The target is a TNase-like domain-containing protein from a Caudoviricetes phage, and the binder is a nanobody. The site sets a mixed chemical problem. One strand, Gln90 to Asp97, offers backbone for pairing and a row of side chains that includes Val94, Ile93 and Tyr96. Beside it lies a greasy loop, Phe38 to Leu43, while Glu18, Glu19 and Gln20 form a polar, acidic edge. A binder has to satisfy all three. Every structure and binding effect described here is a computed estimate that only experiment could confirm. Residue numbers simply count along each chain as shown, not by an antibody scheme.

Target sequence: MKLLLALLIFLPINSYSEEQIKILRIIDADTILVSAPFMPAPLKKQMPMRLSNVDTPNINRWANCGNEAILGEEAKKYVESLIKKSKKQQVKIVGYDKYGRWLGQIYLDGKSISDSLIEKKFARPYYGGKKQSWCNK

Starting nanobody, the first parent: QVQLQESGGGLVQAGGSLRLSCVASGRVGGILFSVWFRQAPGKERKFVAAIRGRFTMYAESVKGRFTISRDNAKNTVHLQMNSLKPEDTAVYYCHSLFAGQTRSYWGKGTQVTVSS

Co-folded model of the target and the binder:
Amino acid sequence: MKLLLALLIFLPINSYSEEQIKILRIIDADTILVSAPFMPAPLKKQMPMRLSNVDTPNINRWANCGNEAILGEEAKKYVESLIKKSKKQQVKIVGYDKYGRWLGQIYLDGKSISDSLIEKKFARPYYGGKKQSWCNK
Amino acid sequence: QVQLQESGGGLVQAGGSLRLSCVASGRVGGILFSVWFRQAPGKERKFVAAIRGRFTMYAESVKGRFTISRDNAKNTVHLQMNSLKPEDTAVYYCHSLFAGQTRSYWGKGTQVTVSS
């Protein structure tokens, strides 16, 4: 008679979605603020994540020239638009750098955001070594 | 599917030691971070220790007595518990994030009982 009460106990869903890493906002084209709401105090629930394997133009005072700063801001806006248009967002953490930032990959509706950036010439593939200038003349 | 299992709990007298282990099953990358929690009867789950890379962090009540460590080759996290006190009595849970995953995972817990 009370077998349906056992089903009600499963209604408080602390499901797999509460364990997911989520995009909070875009800092620049290859740096995304992400959250892991499952992270307990005193660990931080949010951290900058660098996109792995791409190089994008720097913005603001970190740009080496005005054209780099403009391209970097355009690249940032492009990433923001892709995220806004997407229905499914998947963040994979692949490691972290020597400064403790997460390194990761982002897929929007199954497509790598890094591939989208490279197609638009807002990024170059990067696997280490010397970075190419964004200030060509 | 990833599953975490704790082991190494049990009954020990005050002043004694235990070593807890947390082992992942399934296909996972290396450990990115792990946290130990404990929950005493009728209490909220509380932070004990964390490891992230080479960085470690401890609750004030366990500093100097407990040591968290990891073995990436075995995807195992350990909690060495020394100088145990009756107030350390709790169920101990691990919580870990692995490289290549989109989520973290909880273990099922292991009981630690410290008698006076």
């Amino acid at each position: 008679m009370k077998l349906l009460l056992a089903l009600l106990i499963f209604l408080p869903i602390n499901s797999y979605s509460e364990e997911q890493i989520k995009i909070l906002r875009i800092i620049d084209a290859d740096t995304i603020l992400v959250s892991a709401p499952f992270m307990p105090a005193p660990l931080k629930k949010q951290m900058p994540m660098r996109l792995s394997n791409v190089d994008t133009p720097n913005i603001n005072r970190w740009a080496n020239c005005g054209n780099e700063a403009i391209l970097g801001e355009e690249a940032k806006k492009y990433v923001e638009s892709l995220i806004k248009k997407s229905k499914k967002q998947q963040v994979k953490i692949v490691g972290y750098d020597k400064y403790g930032r997460w390194l990761g990959q982002i897929y929007l509706d199954g497509k790598s955001i890094s591939d989208s950036l490279i197609e638009k010439k807002f990024a170059r593939p990067y696997y280490g070594g010397k970075k190419q200038s964004w200030c060509n003349k | 599917q990833v599953q975490l299992q704790e082991s190494g709990g049990g009954l020990v007298q005050a002043g004694g030691s235990l070593r807890l282990s947390c082992v992942a099953s399934g296909r996972v990358g290396g450990i990115l971070f792990s946290v130990w929690f404990r929950q005493a009867p009728g209490k909220e789950r509380k932070f004990v220790a964390a490891i992230r890379g080479r960085f470690t962090m401890y609750a004030e009540s366990v500093k100097g007595r407990f040591t968290i460590s990891r073995d990436n080759a075995k995807n195992t996290v350990h909690l060495q518990m020394n100088s145990l006190k009756p107030e350390d009595t709790a169920v101990y849970y691990c919580h870990s994030l692995f490289a290549g995953q989109t989520r973290s995972y909880w273990g099922k817990g292991t009981q630690v009982t410290v008698s006076s």

In this parent, CDR1 lies against the greasy loop and the strand, CDR2 reaches Gly100 and Pro42, and CDR3 runs along the strand towards the acidic edge.

## Trial 1: Leu32 to His, Gly100 to Asp, Ser104 to Arg

Three substitutions go in together. In the parent, Leu32 in CDR1 packs against the target's Ile93 and Tyr96. Gly100 in CDR3 pairs backbone to backbone with Ile93, and Ser104 does the same with Glu19 while touching Phe38.

The variant comes out far behind in the prediction, and the parent stays. No dependable placement of the new side chains emerges. Polar or charged groups probably suit these partly greasy surroundings badly, but the trial cannot say which substitution does the harm.

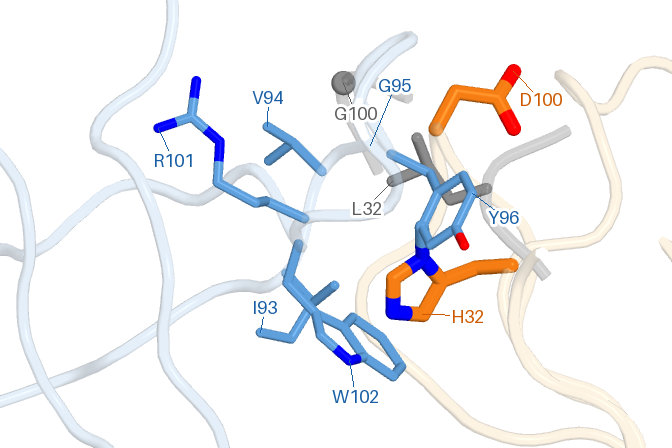
Leu32 to His and Gly100 to Asp near the target's Ile93, Val94, Gly95, Tyr96 and Trp102, with the old side chains in gray, the new ones in orange and the target's residues in blue. In every panel, a dashed line is a polar contact in that particular model; the text goes by what most predictions agree on, which may be fewer bonds.

## Trial 2: Leu32 to Ile, Leu97 to Lys, Ser104 to His

The same parent takes three substitutions. Leu32 again starts on Ile93 and Tyr96, and Ser104 on Glu19 and Phe38. Leu97, in CDR3, packs against the target's Ile21 and Trp102.

This is a poorer predicted binder, so the parent is kept. The new contacts cannot be read reliably. Lysine's charge in place of a greasy side chain near Ile21 and Trp102 is one plausible cost, though the three changes are not separated.

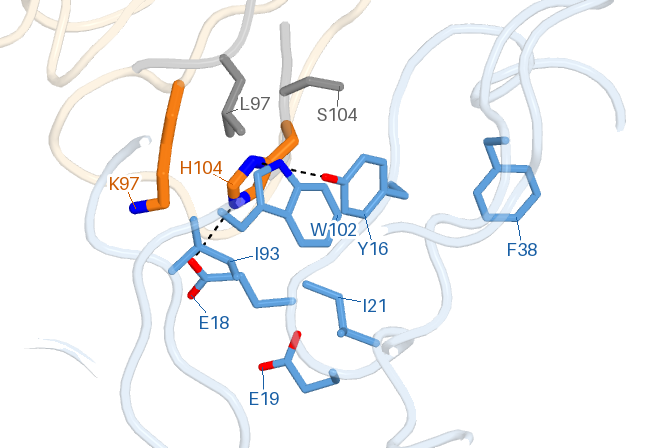
Ser104 to His and Leu97 to Lys, with the target's Glu19, Ile21, Phe38 and Trp102 among the residues drawn.

## Trial 3: Ser104 to Val

Now Ser104 changes alone. Its backbone pairs with the target's Glu19, and its small side chain rests against Phe38. Valine is greasier and bulkier.

Predicted affinity is lower, and the parent carries on. The new contacts are not resolved with confidence. A likely reason is size: the branched side chain may not fit comfortably where serine did.

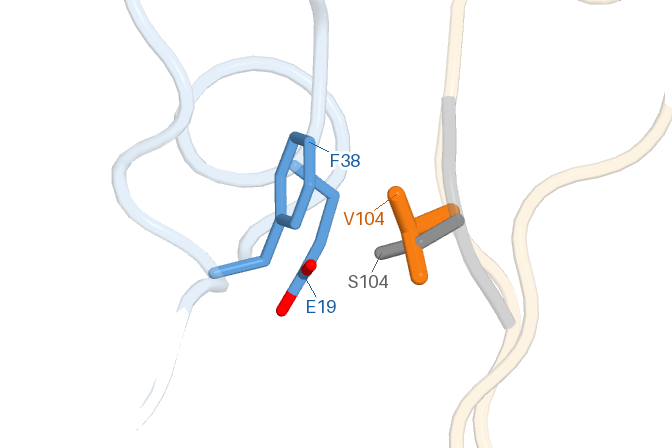
Ser104 to Val beside the target's Glu19 and Phe38.

## Trial 4: Leu97 to Asp

Leu97 is tested by itself. This CDR3 residue packs on the target's Ile21 and Trp102, and aspartate would put a short, negatively charged side chain there.

The substitution is predicted to destabilize the complex by a large margin, leaving the parent in place. Although the variant's own contacts are uncertain, a charge facing two greasy partners is a reasonable explanation.

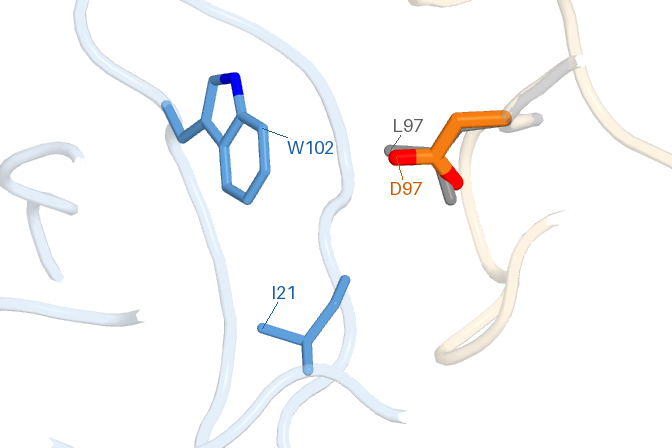
Leu97 to Asp near the target's Ile21 and Trp102, with the variant laid onto the earlier design's pose.

## Trial 5: Phe33 to Arg, Thr102 to Ser

This pair spans two loops. Phe33 in CDR1 packs on the target's Phe38 and Met39. Thr102 in CDR3 pairs through its backbone with Ile21 and packs on Lys92.

Predicted affinity decreases sharply, and the parent is unchanged. No trustworthy contacts are available for either new residue. Arginine's charge against Phe38 and Met39 is the more obvious suspect, but the pair is not split.

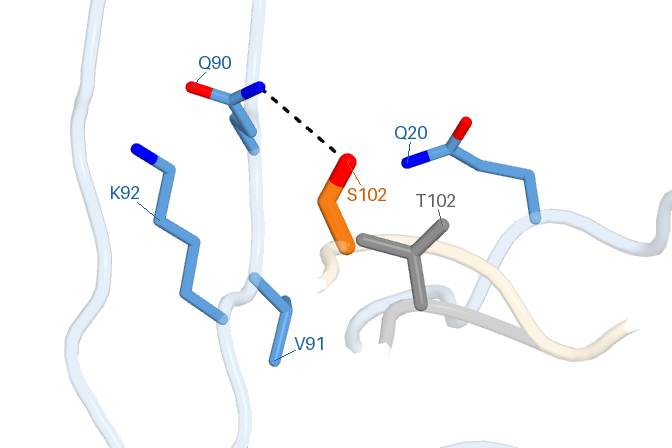
Thr102 to Ser, with the target's Gln20, Gln90, Val91 and Lys92 drawn.

## Trial 6: Arg52 to Tyr, Gly53 to Lys, Gln101 to Glu

CDR2 takes two substitutions and CDR3 one. In the parent, the Arg52 side chain hydrogen-bonds to the backbone of the target's Gly100. Gly53 has only slight contact with Tyr96, and Gln101 lies lightly along Val91, Lys92 and Ile93.

The variant is a better predicted binder and becomes the parent. Tyr52 now packs on Met39, Leu43 and Tyr96 and hydrogen-bonds to Trp102. Lys53 packs on Tyr96 and Gly100 and bonds to the Gly100 backbone, while Glu101 pairs by backbone with Ile93. The broader CDR2 contact may account for the gain, but credit cannot be divided among the three.

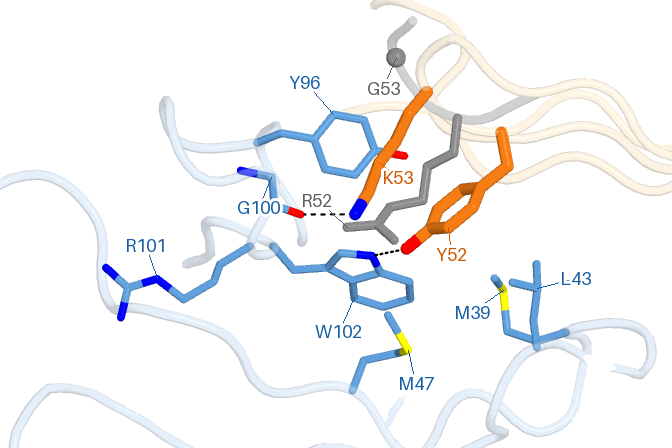
Arg52 to Tyr and Gly53 to Lys, with the target's Met39, Leu43, Tyr96, Gly100 and Trp102 among the residues drawn.

## Trial 7: Phe33 to Tyr

Phe33, still packed on the target's Phe38 and Met39, receives one extra hydroxyl group.

In the prediction the variant comes out behind, so Phe33 remains. Tyr33 touches the same two residues, while elsewhere Arg103 loses its contact with Glu19. The added polar group probably gains little in such greasy company.

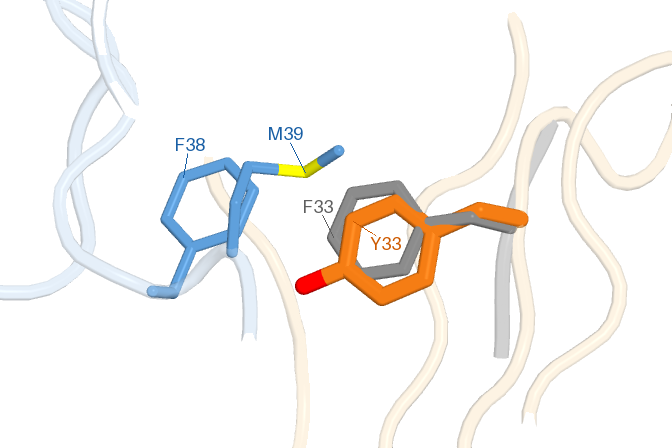
Phe33 to Tyr beside the target's Phe38 and Met39.

## Trial 8: Arg103 to Trp

Arg103 sits in CDR3 at the target's acidic edge, packing on Tyr16, Glu19 and Gln20. Tryptophan offers a large aromatic surface but no positive charge.

Predicted affinity decreases, and the parent holds. Trp103 still packs on Glu18, Glu19 and Gln20, so contact is not what is missing. Losing a positive charge beside two glutamates is a likelier cause.

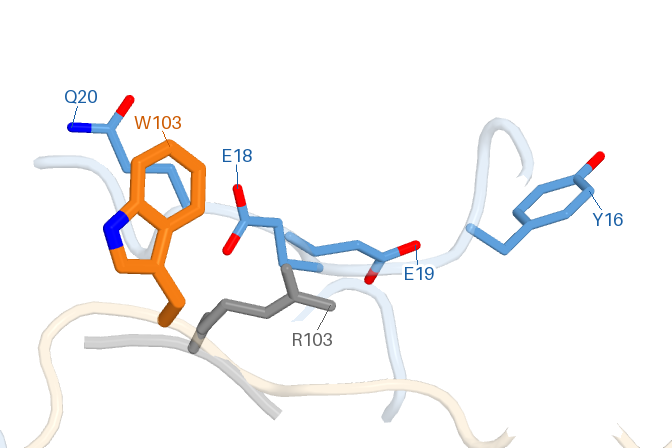
Arg103 to Trp at the target's Tyr16, Glu18, Glu19 and Gln20.

## Trial 9: Tyr52 to Gly, Gly100 to Arg

Here Tyr52, which packs on the target's Met39, Leu43 and Tyr96 and bonds to Trp102, loses its side chain. At the same time Gly100, paired by backbone with Ile93, gains a long charged one.

Together they make a far poorer predicted binder, and the parent stays. The new arrangement is not reliably placed. Removing an aromatic side chain and adding bulk could each hurt, and nothing here tells them apart.

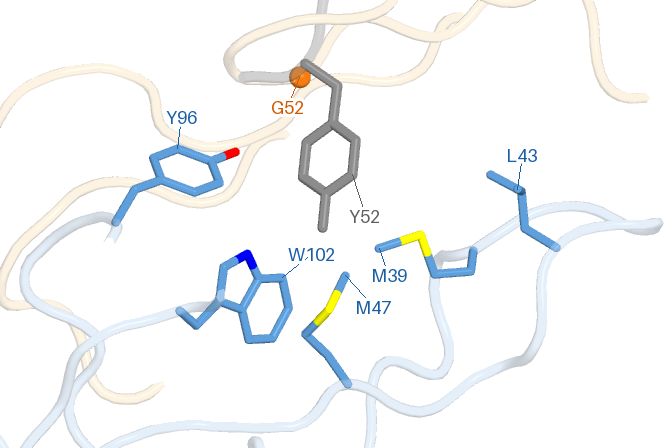
Tyr52 to Gly, with the target's Met39, Leu43, Tyr96 and Trp102 among the residues drawn.

## Trial 10: Leu32 to Phe, Leu97 to Met

Two greasy residues are exchanged for other greasy ones. In the current parent, Leu32 packs on the target's Ile93, Gly95 and Tyr96, with a backbone hydrogen bond to Tyr96. Leu97 packs on Ile21, Phe38 and Trp102.

The pair is predicted to stabilize the complex and is carried forward. Phe32 keeps its earlier contacts and adds Trp102; Met97 keeps Ile21 and Phe38 but trades Trp102 for Ile93. Phenylalanine's larger aromatic face may help, although the two substitutions are never separated and some CDR3 contacts are lost.

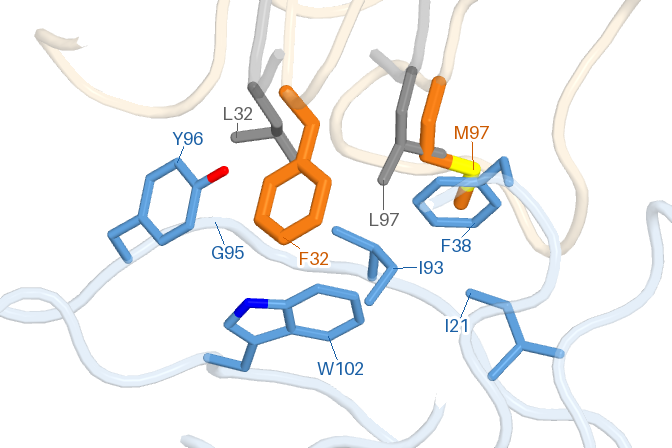
Leu32 to Phe and Leu97 to Met near the target's Ile21, Phe38, Ile93, Tyr96 and Trp102.

## Trial 11: Lys53 to Trp

Lys53 in CDR2 packs on the target's Tyr96 and Gly100 and hydrogen-bonds to the Gly100 backbone. Tryptophan gives up the charge and that bond for a broad aromatic side chain.

Predicted affinity is higher, and Trp53 joins the parent. It packs on Tyr96, Tyr99 and Gly100. Aromatic contact with two tyrosines plausibly outweighs the lost hydrogen bond.

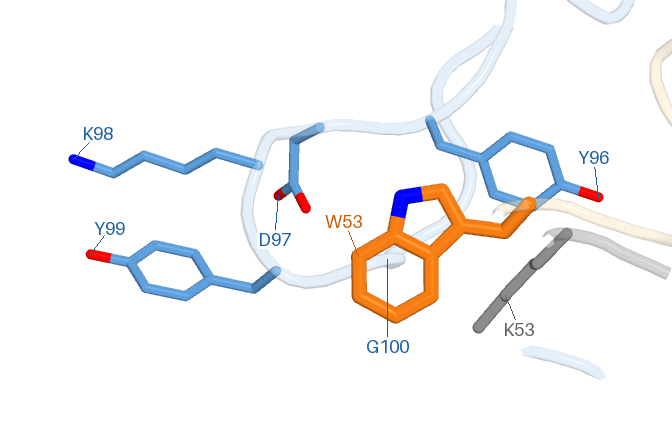
Lys53 to Trp over the target's Tyr96, Tyr99 and Gly100, with Asp97 and Lys98 also drawn.

## Trial 12: Ser104 to Ala

Ser104, resting on the target's Phe38, loses only its hydroxyl group.

Predicted affinity is essentially unchanged, so the parent is retained. Ala104 keeps Phe38 and pairs by backbone with Glu19, and His95 picks up a hydrogen bond to Glu19. The hydroxyl itself therefore seems to matter little.

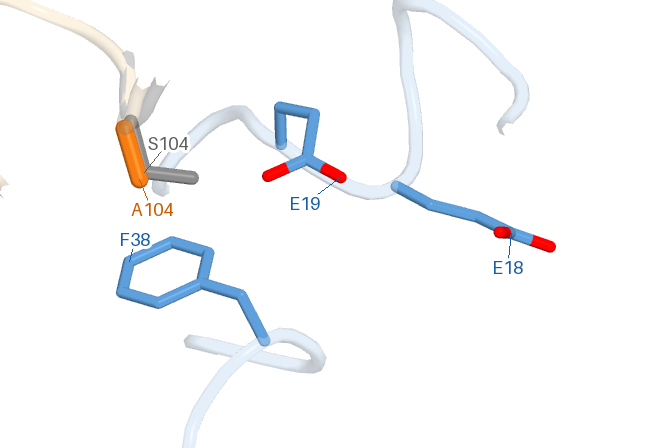
Ser104 to Ala near the target's Glu18, Glu19 and Phe38.

## Trial 13: Glu101 to Val, Ser104 to Tyr

Two CDR3 positions change. Glu101 pairs by backbone with the target's Ile93, and Ser104 packs on Phe38.

The double variant comes out far behind in the prediction and is dropped. Yet Val101 keeps its backbone bond, and Tyr104 spreads over Ile21, Phe38 and the Ser35 to Pro37 stretch, even bonding to the Ser35 backbone. The listed contacts do not explain so large a loss.

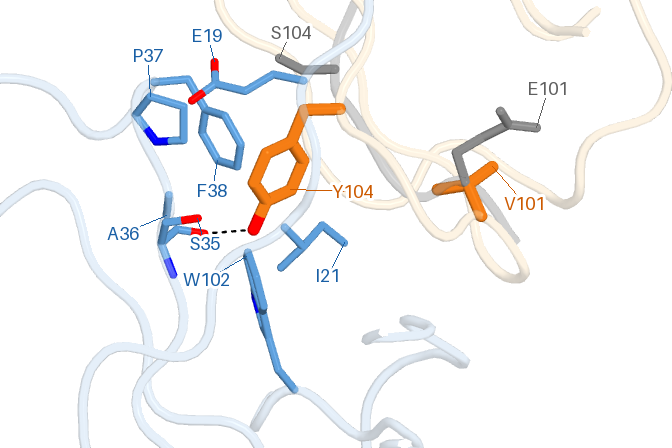
Ser104 to Tyr and Glu101 to Val, with the target's Glu19, Ile21, Ser35, Pro37 and Phe38 among the residues drawn.

## Trial 14: Trp53 to Gly

Trp53, packed on the target's Tyr96, Tyr99 and Gly100, is cut back to glycine.

This is predicted to destabilize the complex strongly, and Trp53 stays. Gly53 has only a faint contact with Tyr96. The missing aromatic surface is the simplest explanation.

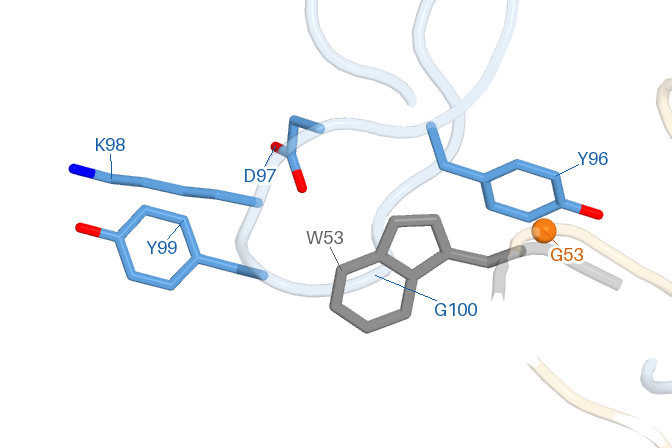
Trp53 to Gly beside the target's Tyr96, Tyr99 and Gly100.

## Trial 15: Phe32 to Pro

Phe32 packs on the target's Ile93, Gly95, Tyr96 and Trp102, and its backbone hydrogen-bonds to Tyr96. Proline is smaller, rigid and not aromatic.

Predicted affinity is much lower, so the parent keeps Phe32. No dependable contacts are seen for the replacement. Loss of the large aromatic side chain probably contributes.

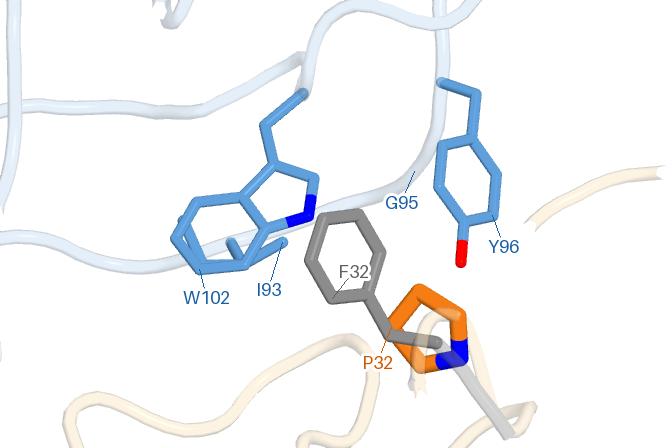
Phe32 to Pro near the target's Ile93, Gly95, Tyr96 and Trp102.

## Trial 16: Arg103 to Lys

Arg103 now packs mainly on the target's Gln20. Lysine preserves the positive charge on a different side chain.

The prediction barely separates the two, and Arg103 remains in the parent. Lys103 packs on Glu18 and Gln20 and forms a salt bridge with Glu18. Keeping the charge may be why the exchange is tolerated.

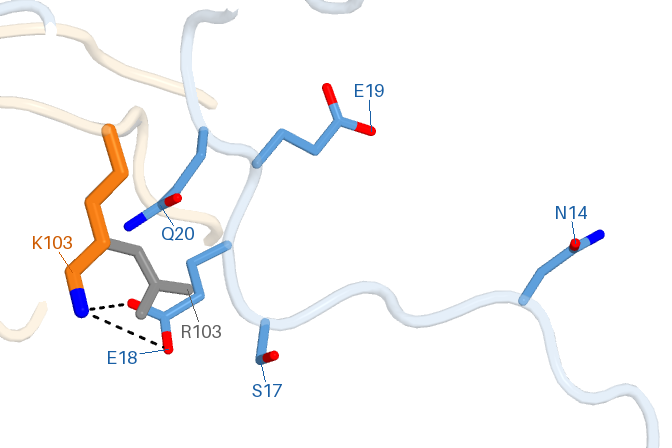
Arg103 to Lys at the target's Glu18, Glu19 and Gln20, with Asn14 and Ser17 also drawn.

## Trial 17: Phe33 to Val

Phe33 packs on the target's Phe38, Met39 and Pro40. Valine remains greasy but is much smaller.

The variant comes out ahead in the prediction and becomes the parent. Val33 holds Phe38 and Met39 and lets Pro40 go. A compact greasy side chain may simply fit this spot better.

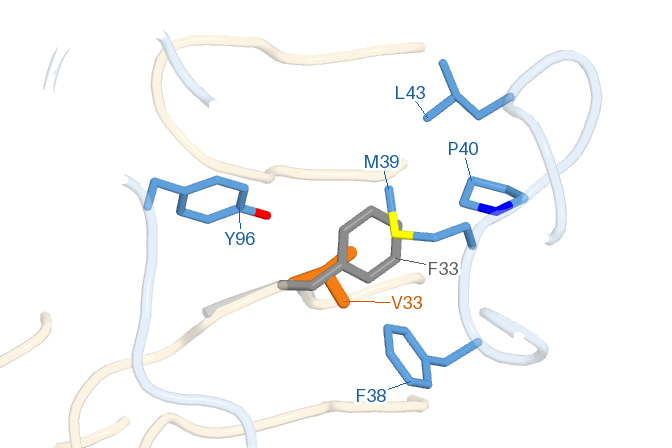
Phe33 to Val near the target's Phe38, Met39 and Pro40, with Leu43 and Tyr96 also drawn.

## Trial 18: Phe32 to Leu, Val33 to Leu, Gly100 to Tyr

Three substitutions arrive at once. Phe32 packs on the target's Phe38, Ile93, Gly95, Tyr96 and Trp102; Val33 packs on Phe38 and Met39; Gly100 pairs by backbone with Ile93.

The result is a far poorer predicted binder, and the parent stands. Leu32 retains only Ile93 and Tyr96, Leu33 only Phe38. Tyr100 keeps its backbone bond and adds Val94, but Glu101 loses its own bond to Ile93. Reduced contact in CDR1 may contribute, though the three effects are not isolated.

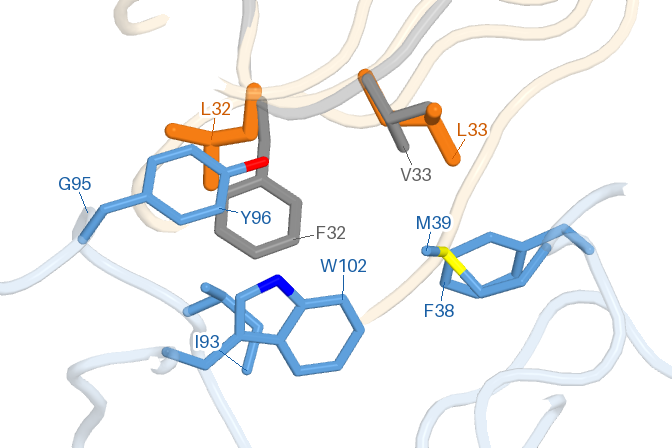
Phe32 to Leu and Val33 to Leu, with the target's Phe38, Met39, Ile93, Tyr96 and Trp102 among the residues drawn.

## The best design

The overall best is the parent left by trial 17. It differs from the start by Phe32, Val33, Tyr52, Trp53, Met97 and Glu101, and its predicted affinity is far higher.

Final nanobody: QVQLQESGGGLVQAGGSLRLSCVASGRVGGIFVSVWFRQAPGKERKFVAAIYWRFTMYAESVKGRFTISRDNAKNTVHLQMNSLKPEDTAVYYCHSMFAGETRSYWGKGTQVTVSS

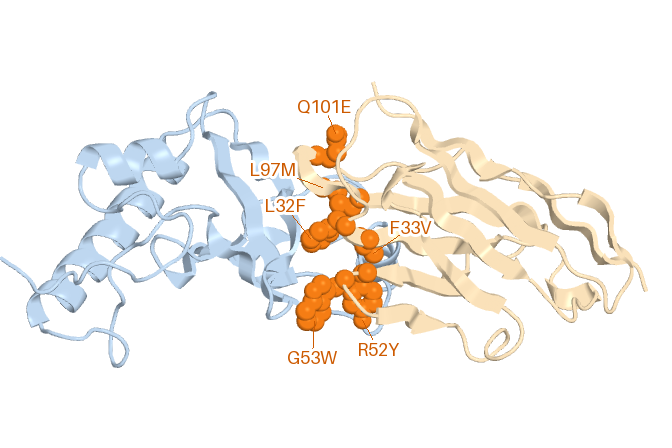
The whole final complex, with the target in pale blue, the binder in pale orange and the side chains that differ from the start shown as orange spheres.

## What this target wants from a binder

The predictions favor aromatic side chains over the strand and its neighbours. Position 53 gives the clearest case: tryptophan, against Tyr96 and Tyr99, outdoes lysine, and glycine is far worse. Phenylalanine at 32 fits the same pattern, but it arrives together with Met97; proline there fails alone. Tyr52 also looks useful, though it is only ever changed in company.

Facing Phe38 and Met39, position 33 favors a compact greasy residue. Valine beats phenylalanine, and tyrosine falls behind it. Position 97, near Ile21 and Phe38, should stay greasy and avoid aspartate's negative charge; whether methionine itself improves on leucine is unresolved.

At the acidic edge, position 103 favors a positive charge, with arginine and lysine about equal and tryptophan poorer. Position 104 is best kept small: serine and alanine are equivalent, valine is worse, and larger residues appear only in losing combinations. Gly100 is also best left alone, cautiously, since every replacement was tested alongside other changes. Glu101 belongs to a favorable trio, but its own share is unknown.